Side-chain replacements in a minibinder against an EF-Tu-like domain

The chemical problem at this site was to cover greasy side chains while accommodating the polar ones among them. The target, a translation elongation factor EFTu-like domain-containing protein, presented F12, I15 and V19 alongside H10, K14, Q50, E52 and H53. Burying the first group is generally rewarding, whereas burying the second costs hydration that new interactions must repay.

Target sequence: MEEEIGKITHYFSKISVGVIEIEKGELRVGDTIHIKGHTTDLYQKVGSLQVEHQPVEMIKAGEQAGLKVEGPVREHDRVFKVIGEEPD

Starting binder, 93 residues: RLSSAFRVESKRQRGNDYIEAVVRDADGTEIVLRAERDGGWMMLSVAATPAGRRFFRFLSERLRVRVIEVVRGDRLYLLMRAEHLSRLLEVLQ

Modelled complex:
């Protein structure tokens, strides 16, 4: 089950950093996200979120952060928060 | 007065796509600032040393624009919208 929370606004390929903008809800370190676009289909855990000069534990609607991405992403890719499947 | 803490010794620029500035702090420590355009953004970097960190704090205070700071390997990066390039150039004068 996934909830759309925002989008990628830029990708710095040299340093593997995507800029994520939250449009609704919130995103926390440790959450699993699914980044989807025309050429993108990437699942990953959020290892850190960078806002201004320091890491933060969460961001919410209206906020933007740097995120290390595990594969290529593109501007306008949509970001979904994976809300647990029933594990059992 | 904050300029007495850091001085730009040299600056090399290629259009709006690349700036390299050699900056020296009050102790004589060299800091090499590299700024590279990446689409609608600028990626600023220095070596991730105490001097580099102090310089990026100084620079951020003077820029007064939203930035994202990340560390990758032995380098520190400030990521900002490319529209703020003129502001960066003003600070580096």
């Amino acid at each position: 089950m996934e909830e759309e929370i925002g989008k990628i606004t830029h990708y710095f390929s040299k340093i593997s950093v995507g800029v994520i903008e939250i449009e609704k809800g919130e995103l926390r370190v440790g959450d699993t996200i699914h980044i989807k676009g025309h050429t993108t289909d990437l699942y990953q855990k959020v290892g850190s979120l960078q806002v201004e000069h320091q890491p933060v534990e969460m961001i919410k609607a209206g906020e933007q952060a740097g995120l290390k991405v595990e594969g290529p992403v593109r501007e306008h890719d949509r970001v979904f928060k994976v809300i647990g499947e029933e594990p059992d | 007065r904050l300029s007495s803490a850091f001085r730009v010794e040299s600056k090399r620029q290629r259009g709006n796509d690349y700036i390299e500035a050699v900056v020296r702090d009050a102790d004589g420590t060299e800091i090499v600032l590299r700024a590279e355009r990446d689409g609608g953004w600028m990626m600023l970097s220095v070596a991730a040393t105490p001097a580099g960190r102090r310089f990026f704090r100084f620079l951020s205070e003077r820029l007064r624009v939203r930035v994202i700071e990340v560390v990758r390997g032995d380098r520190l990066y400030l990521l900002m919208r490319a529209e703020h390039l003129s502001r960066l150039l003003e600070v580096l004068q």

All structures and binding outcomes here were predictions from modeled interfaces, with nothing measured. Each design made its replacements in the best binder so far, the incumbent, and was compared with it.

1. G39Y + L79W. Binder G39, in a loop, had only grazed target H10, while L79 on strand 6 lay against target F12 and I15. The predicted effect was strongly negative, and the starting binder remained the incumbent. No reliable pose emerged. Tryptophan may have crowded the hydrophobic patch, or the loop may have needed glycine's flexibility.

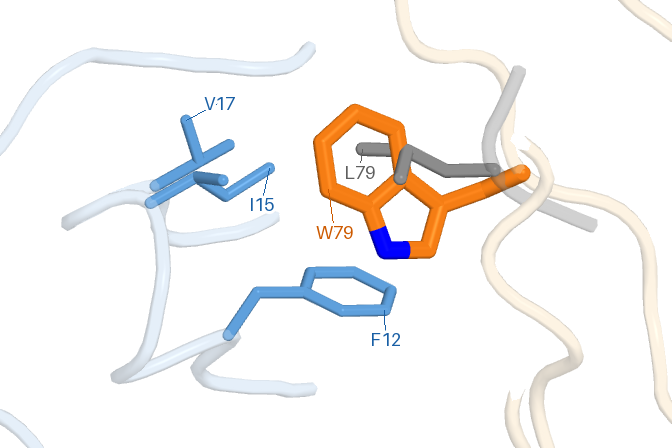
L79W overlaid on the earlier pose, with the old side chain gray, the new one orange, and target F12, I15 and V17 blue. Throughout, dashed lines are the polar contacts of just the one model drawn; the text follows the consensus of the predictions, so the two can differ.

2. R66H + V67T. Of these binder loop residues, R66 had brushed target E52 and Q64, and V67 had shared a backbone hydrogen bond with E52 and touched target H53. The design underperformed in silico and was dropped. H66 stayed peripheral, while T67 kept the backbone bond and added a hydrogen bond to E52, without the H53 contact. Losing arginine's charge near a glutamate may have mattered, but the two replacements could not be separated.

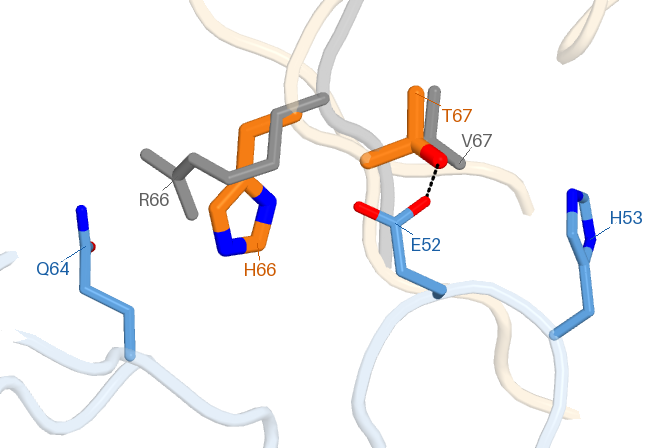
V67T and R66H beside target E52, H53 and Q64.

3. R66K + V71P. Binder R66 had skimmed target E52 and Q64, and V71 on strand 5 had no persistent target contact. This pair was predicted to strengthen binding and became the incumbent. K66 lightly touched E52, and P71 lightly touched target Q50. Such faint contacts explained little, though lysine preserved the charge and proline may have stiffened the end of the strand.

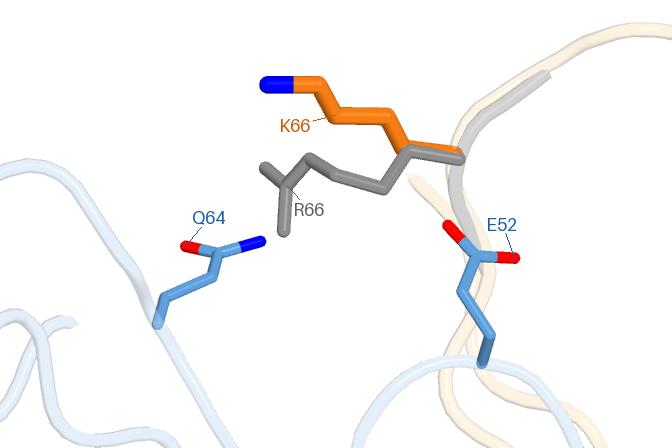
R66K with target E52 and Q64.

4. I68T + E69P. On binder strand 5, I68 had nestled against target V19, Q50, A65 and G66. E69 had paired its backbone with target E52, and both hydrogen-bonded to and leaned on target H53. The design was a far poorer predicted binder, lacked a credible pose and was discarded. Threonine offers less nonpolar surface and proline has no backbone NH to donate, so either could have undermined the strand's grip.

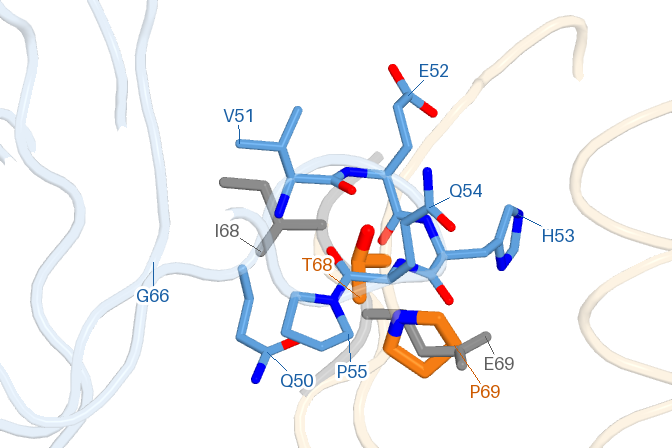
I68T and E69P overlaid on the earlier pose, near target Q50, V51, E52, H53, Q54, P55 and G66.

5. E69V + L78Y. Binder E69 had held the backbone of target E52 and the neighboring H53, which L78 on strand 6 scarcely reached. The combination was computed to be favorable and took over as incumbent. V69 retained the backbone bond and rested on E52 and H53, giving up the hydrogen bond to H53, while Y78 settled against that histidine. Valine's preference for strands, removal of a negative charge near E52 and the added aromatic contact were all plausible contributors.

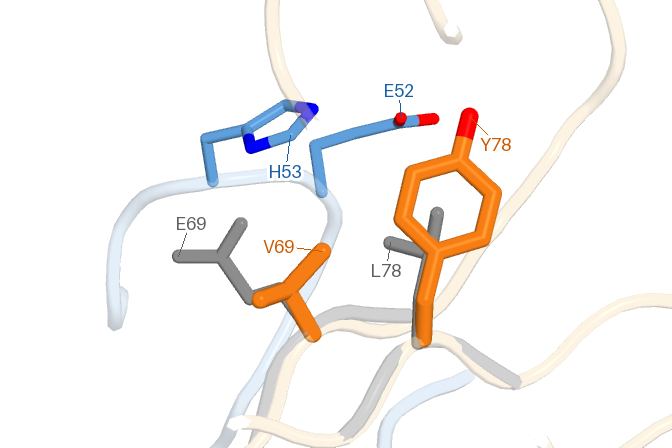
E69V and L78Y around target E52 and H53.

6. W41Q + I68S. Binder W41 on strand 4 had covered target H10, F12 and V19, and I68 had met V19 from strand 5, along with target Q50, A65 and G66. Predicted binding weakened sharply, so the incumbent stood. No trustworthy pose was found. Putting smaller, polar side chains at both positions probably stripped away much of the interface's hydrophobic center.

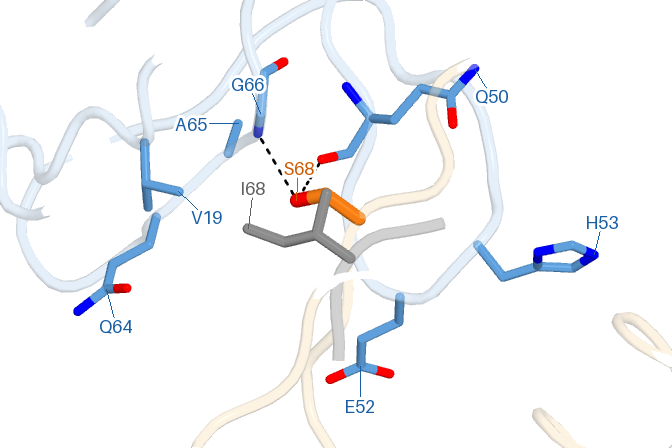
I68S among target V19, Q50, E52, H53, Q64, A65 and G66.

7. R7K. Binder R7 on strand 1 had made no lasting contact with the target. The predicted effect was essentially neutral, and the replacement was not kept. K7 was equally uninvolved, as might be expected for a charge-preserving swap away from the interface.

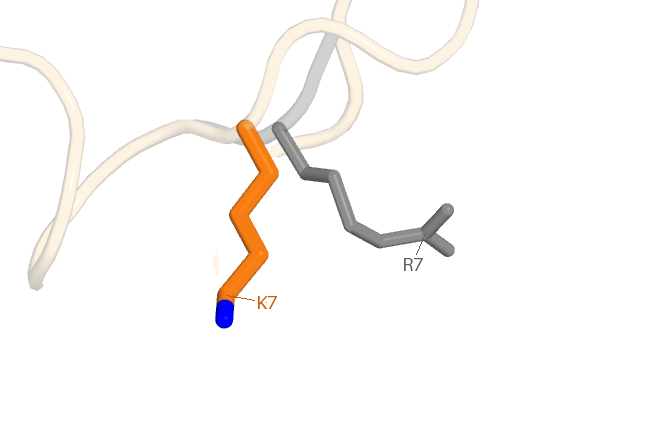
R7K, with no target residue near enough to be drawn.

8. D38L + R57Q. Binder D38 on strand 3 had hydrogen-bonded to target H10, through both backbone and side-chain interactions, and touched target F12. R57 on helix 1 had lain against target H53. The pair was computed to be highly unfavorable and was rejected. L38 kept the backbone bond and F12 contact but lost the side-chain bond, and Q57 hardly reached H53. Binder V69 gained a backbone bond to target V51, but V69 and S60 no longer pressed on H53, and the salt bridge from binder E36 to target K14 disappeared. Both ends of the interface appeared to have loosened.

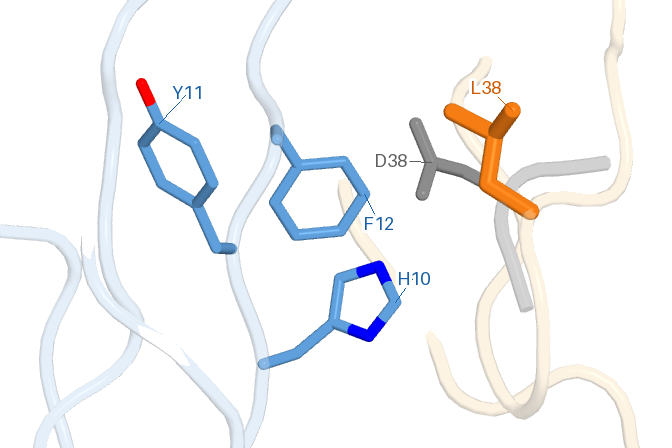
D38L next to target H10, Y11 and F12.

9. V67T. In the incumbent, binder V67 had bonded through its backbone to target E52 and rested against that residue. Threonine outperformed valine in silico, giving a new incumbent. Its contacts were the same and so did not explain the gain, although a hydroxyl on a valine-sized side chain may have suited this polar edge. The contrast with design 2 suggested that R66H had been the liability there, or that the intervening replacements had changed the setting.

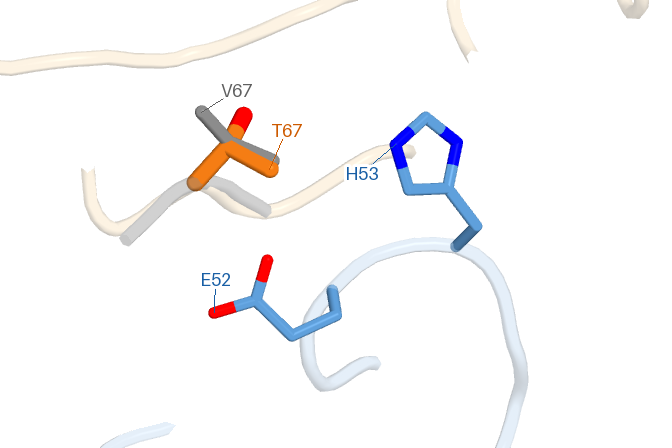
V67T alongside target E52 and H53.

10. W41H + T67R. Binder W41 had spanned target H10, F12 and V19, and T67 had sat on target E52 with their backbones linked. The design underperformed badly in silico and went no further. It could not be placed on the target with confidence. Histidine may have been too small and polar to stand in for tryptophan, or arginine too long for the loop, despite its complementary charge to E52.

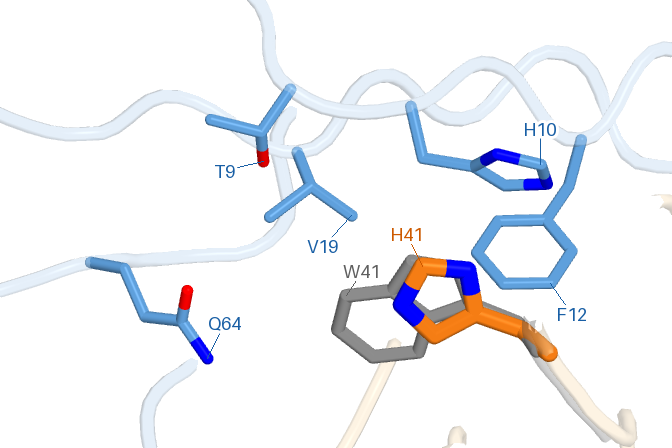
W41H overlaid on the earlier pose, facing target T9, H10, F12, V19 and Q64.

11. M43Y. Binder M43 on strand 4 had fitted against target F12, K14 and I15. This single replacement was predicted to weaken binding greatly and was not adopted. Y43 touched F12 and I15 but missed K14. Farther off, binder I68 traded target Q50 and G66 for Q64, V70 picked up G66, and T67 stopped resting on target E52. A rigid ring apparently could not follow the surface as flexible methionine had, and shifted the binder.

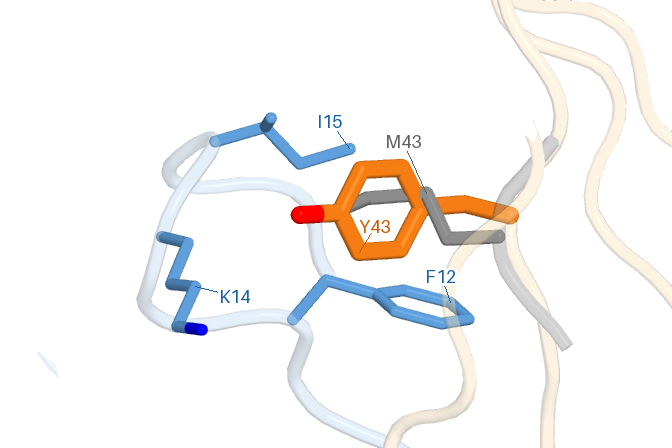
M43Y against target F12, K14 and I15.

12. T67Y. Binder T67 had contributed a backbone hydrogen bond and close contact to target E52. The result was a poorer predicted binder, leaving the incumbent in place. Y67 touched E52 and target H53 and hydrogen-bonded to H53, but the backbone bond was gone and binder Y78 lost its hold on the histidine. The new ring seemed to compete with existing interactions more than add to them.

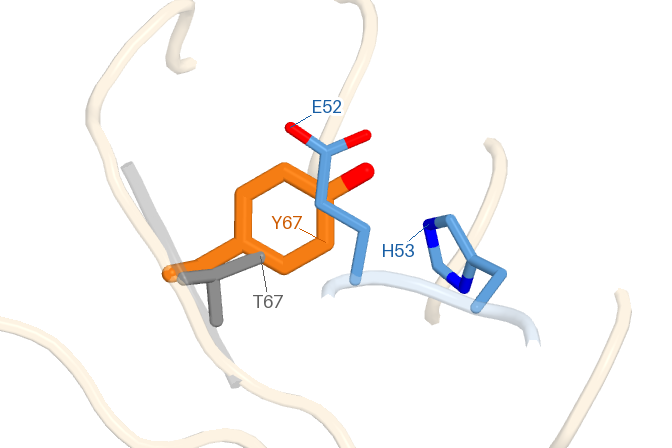
T67Y near target E52 and H53.

13. M43I + T67Y. Binder M43 had contacted target F12, K14 and I15, and T67 had paired with target E52. The predicted effect was negative, and neither replacement was retained. Y67 behaved as before, again at the expense of the backbone bond and the Y78 contact. I43 missed K14, binder D38 lost a hydrogen bond to target H10, and L79 slipped off I15. Branched isoleucine may have lacked methionine's reach, though T67Y alone could have accounted for the outcome.

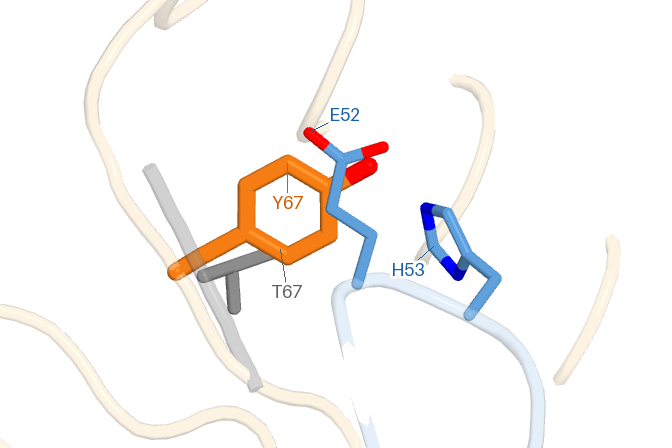
T67Y in the paired design, with target E52 and H53.

14. D38Y. Binder D38 had made backbone and side-chain hydrogen bonds with target H10 and abutted target F12. Tyrosine was computed to be unfavorable, so aspartate stayed. Like leucine earlier, Y38 preserved the backbone bond and F12 contact but not the side-chain bond. A short hydrogen-bond acceptor seemed more useful here than extra bulk.

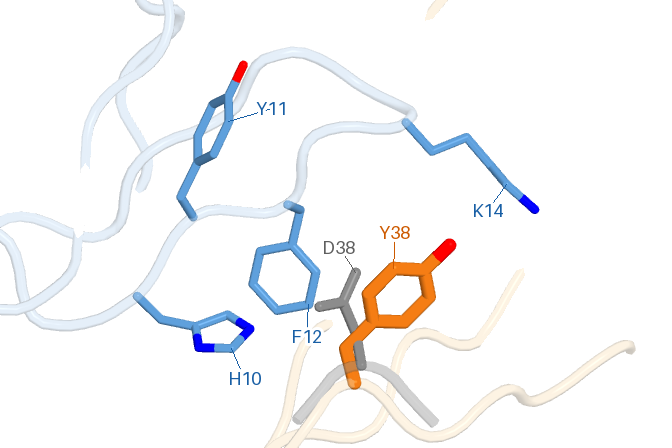
D38Y beside target H10, Y11, F12 and K14.

15. E36Q + L79F. Binder E36 on strand 3 had formed a salt bridge with target K14, and L79 had leaned on target F12 and I15. A steep fall in predicted binding ruled this design out. Q36 merely brushed K14. F79 kept leucine's partners, but binder D38 lost a hydrogen bond to target H10, W41 left target V19, and M43 left F12. The missing charge, crowding by the larger ring, or both could have been responsible.

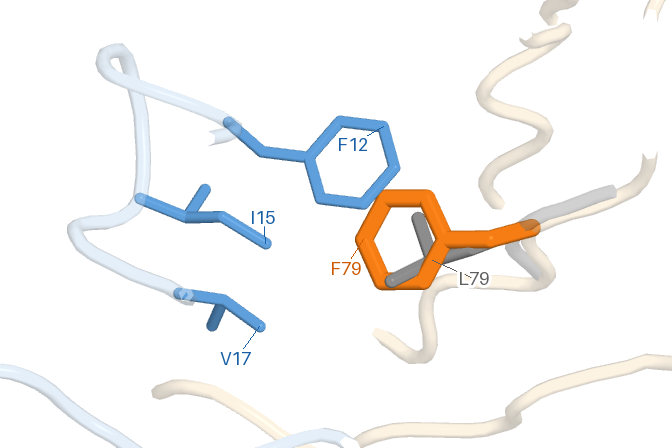
L79F with target F12, I15 and V17.

16. M43W + V69H. Binder M43 had lain along target F12, K14 and I15, while V69 had bonded to the backbone of target E52 and touched E52 and H53. The pair was a much poorer predicted binder and was set aside. W43 missed K14, and H69 turned to target Q50, hydrogen-bonding there. Binder Y78 gained a hydrogen bond to H53 and V70 reached target G66, but T67 and H69 both let go of E52, and I68 left Q50. The new contacts apparently could not repay the lost strand pairing.

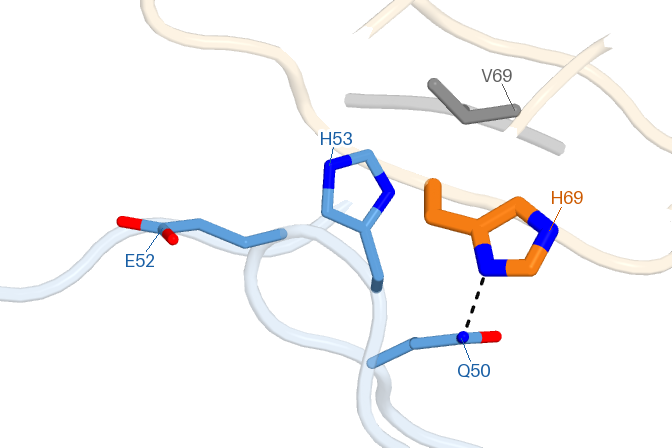
V69H among target Q50, E52 and H53.

17. W41Y + V69Q. Binder W41 had bridged target H10, F12 and V19, and V69 had been anchored at target E52 and H53. These replacements were computed to be strongly unfavorable, and the incumbent held. Y41 fell short of V19. Q69 still touched H53, but its backbone bond moved to target V51. Binder T67 lost its bond to E52, and R57 and S60 no longer rested on H53. Reduced hydrophobic coverage and a slipped strand pairing were both likely costs.

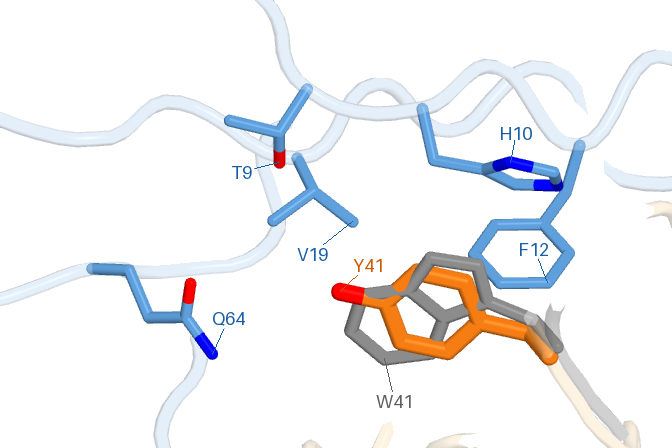
W41Y facing target T9, H10, F12, V19 and Q64.

18. D38Y + Y78T. Binder D38 had engaged target H10 and F12, and Y78 had lain against target H53. The design underperformed severely in silico, with no dependable pose, and was not kept. Because D38Y alone had been less damaging, Y78T probably added to the loss, perhaps by uncovering H53 or disturbing the binder's fold.

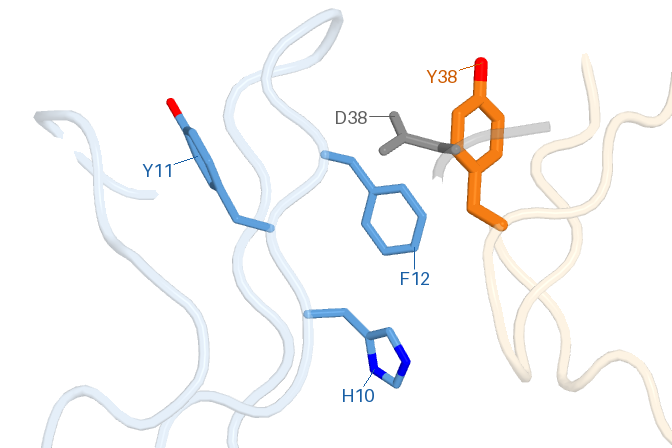
D38Y near target H10, Y11 and F12.

The best design overall was design 9, carrying R66K + V67T + E69V + V71P + L78Y. It was a far better predicted binder than the start, with a confidently modeled interface.

Final sequence: RLSSAFRVESKRQRGNDYIEAVVRDADGTEIVLRAERDGGWMMLSVAATPAGRRFFRFLSERLRVKTIVVPRGDRLYYLMRAEHLSRLLEVLQ

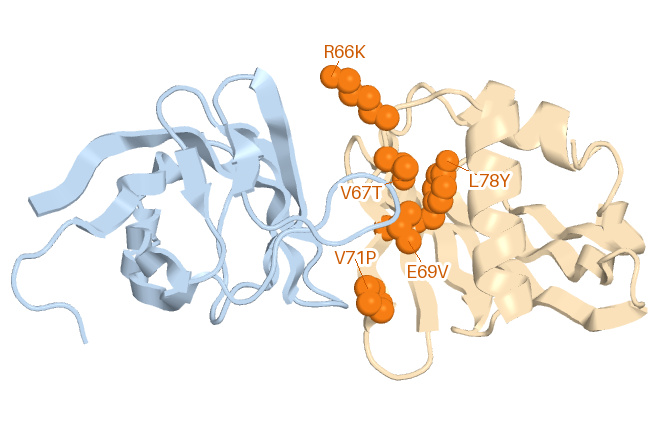
The final complex, with the target pale blue, the binder pale orange, and side chains that differ from the start as orange spheres.

The predictions favored a close-fitting hydrophobic center. Binder W41 covered target H10, F12 and V19, flexible M43 followed target F12, K14 and I15, and I68 sat against target V19, Q50, A65 and G66. Binder L79 met F12 and I15, with Y77 and R72 also flanking I15. Designs with smaller, more polar residues at 41 or 68, or aromatics at 43 or 79, all fared much worse in silico, although only M43Y among these was tested alone.

Around that center, the predictions favored acidic binder residues, D38 to hydrogen-bond with target H10 and E36 to pair with target K14. At the other edge they favored compact, β-branched T67 and V69 holding the backbone of target E52, with aromatic Y78, R57 and S60 surrounding target H53. The changes to avoid were those that shrank the hydrophobic cover, forced rings into snug positions, removed the acidic partners, or traded the E52 backbone pairing for new side-chain contacts.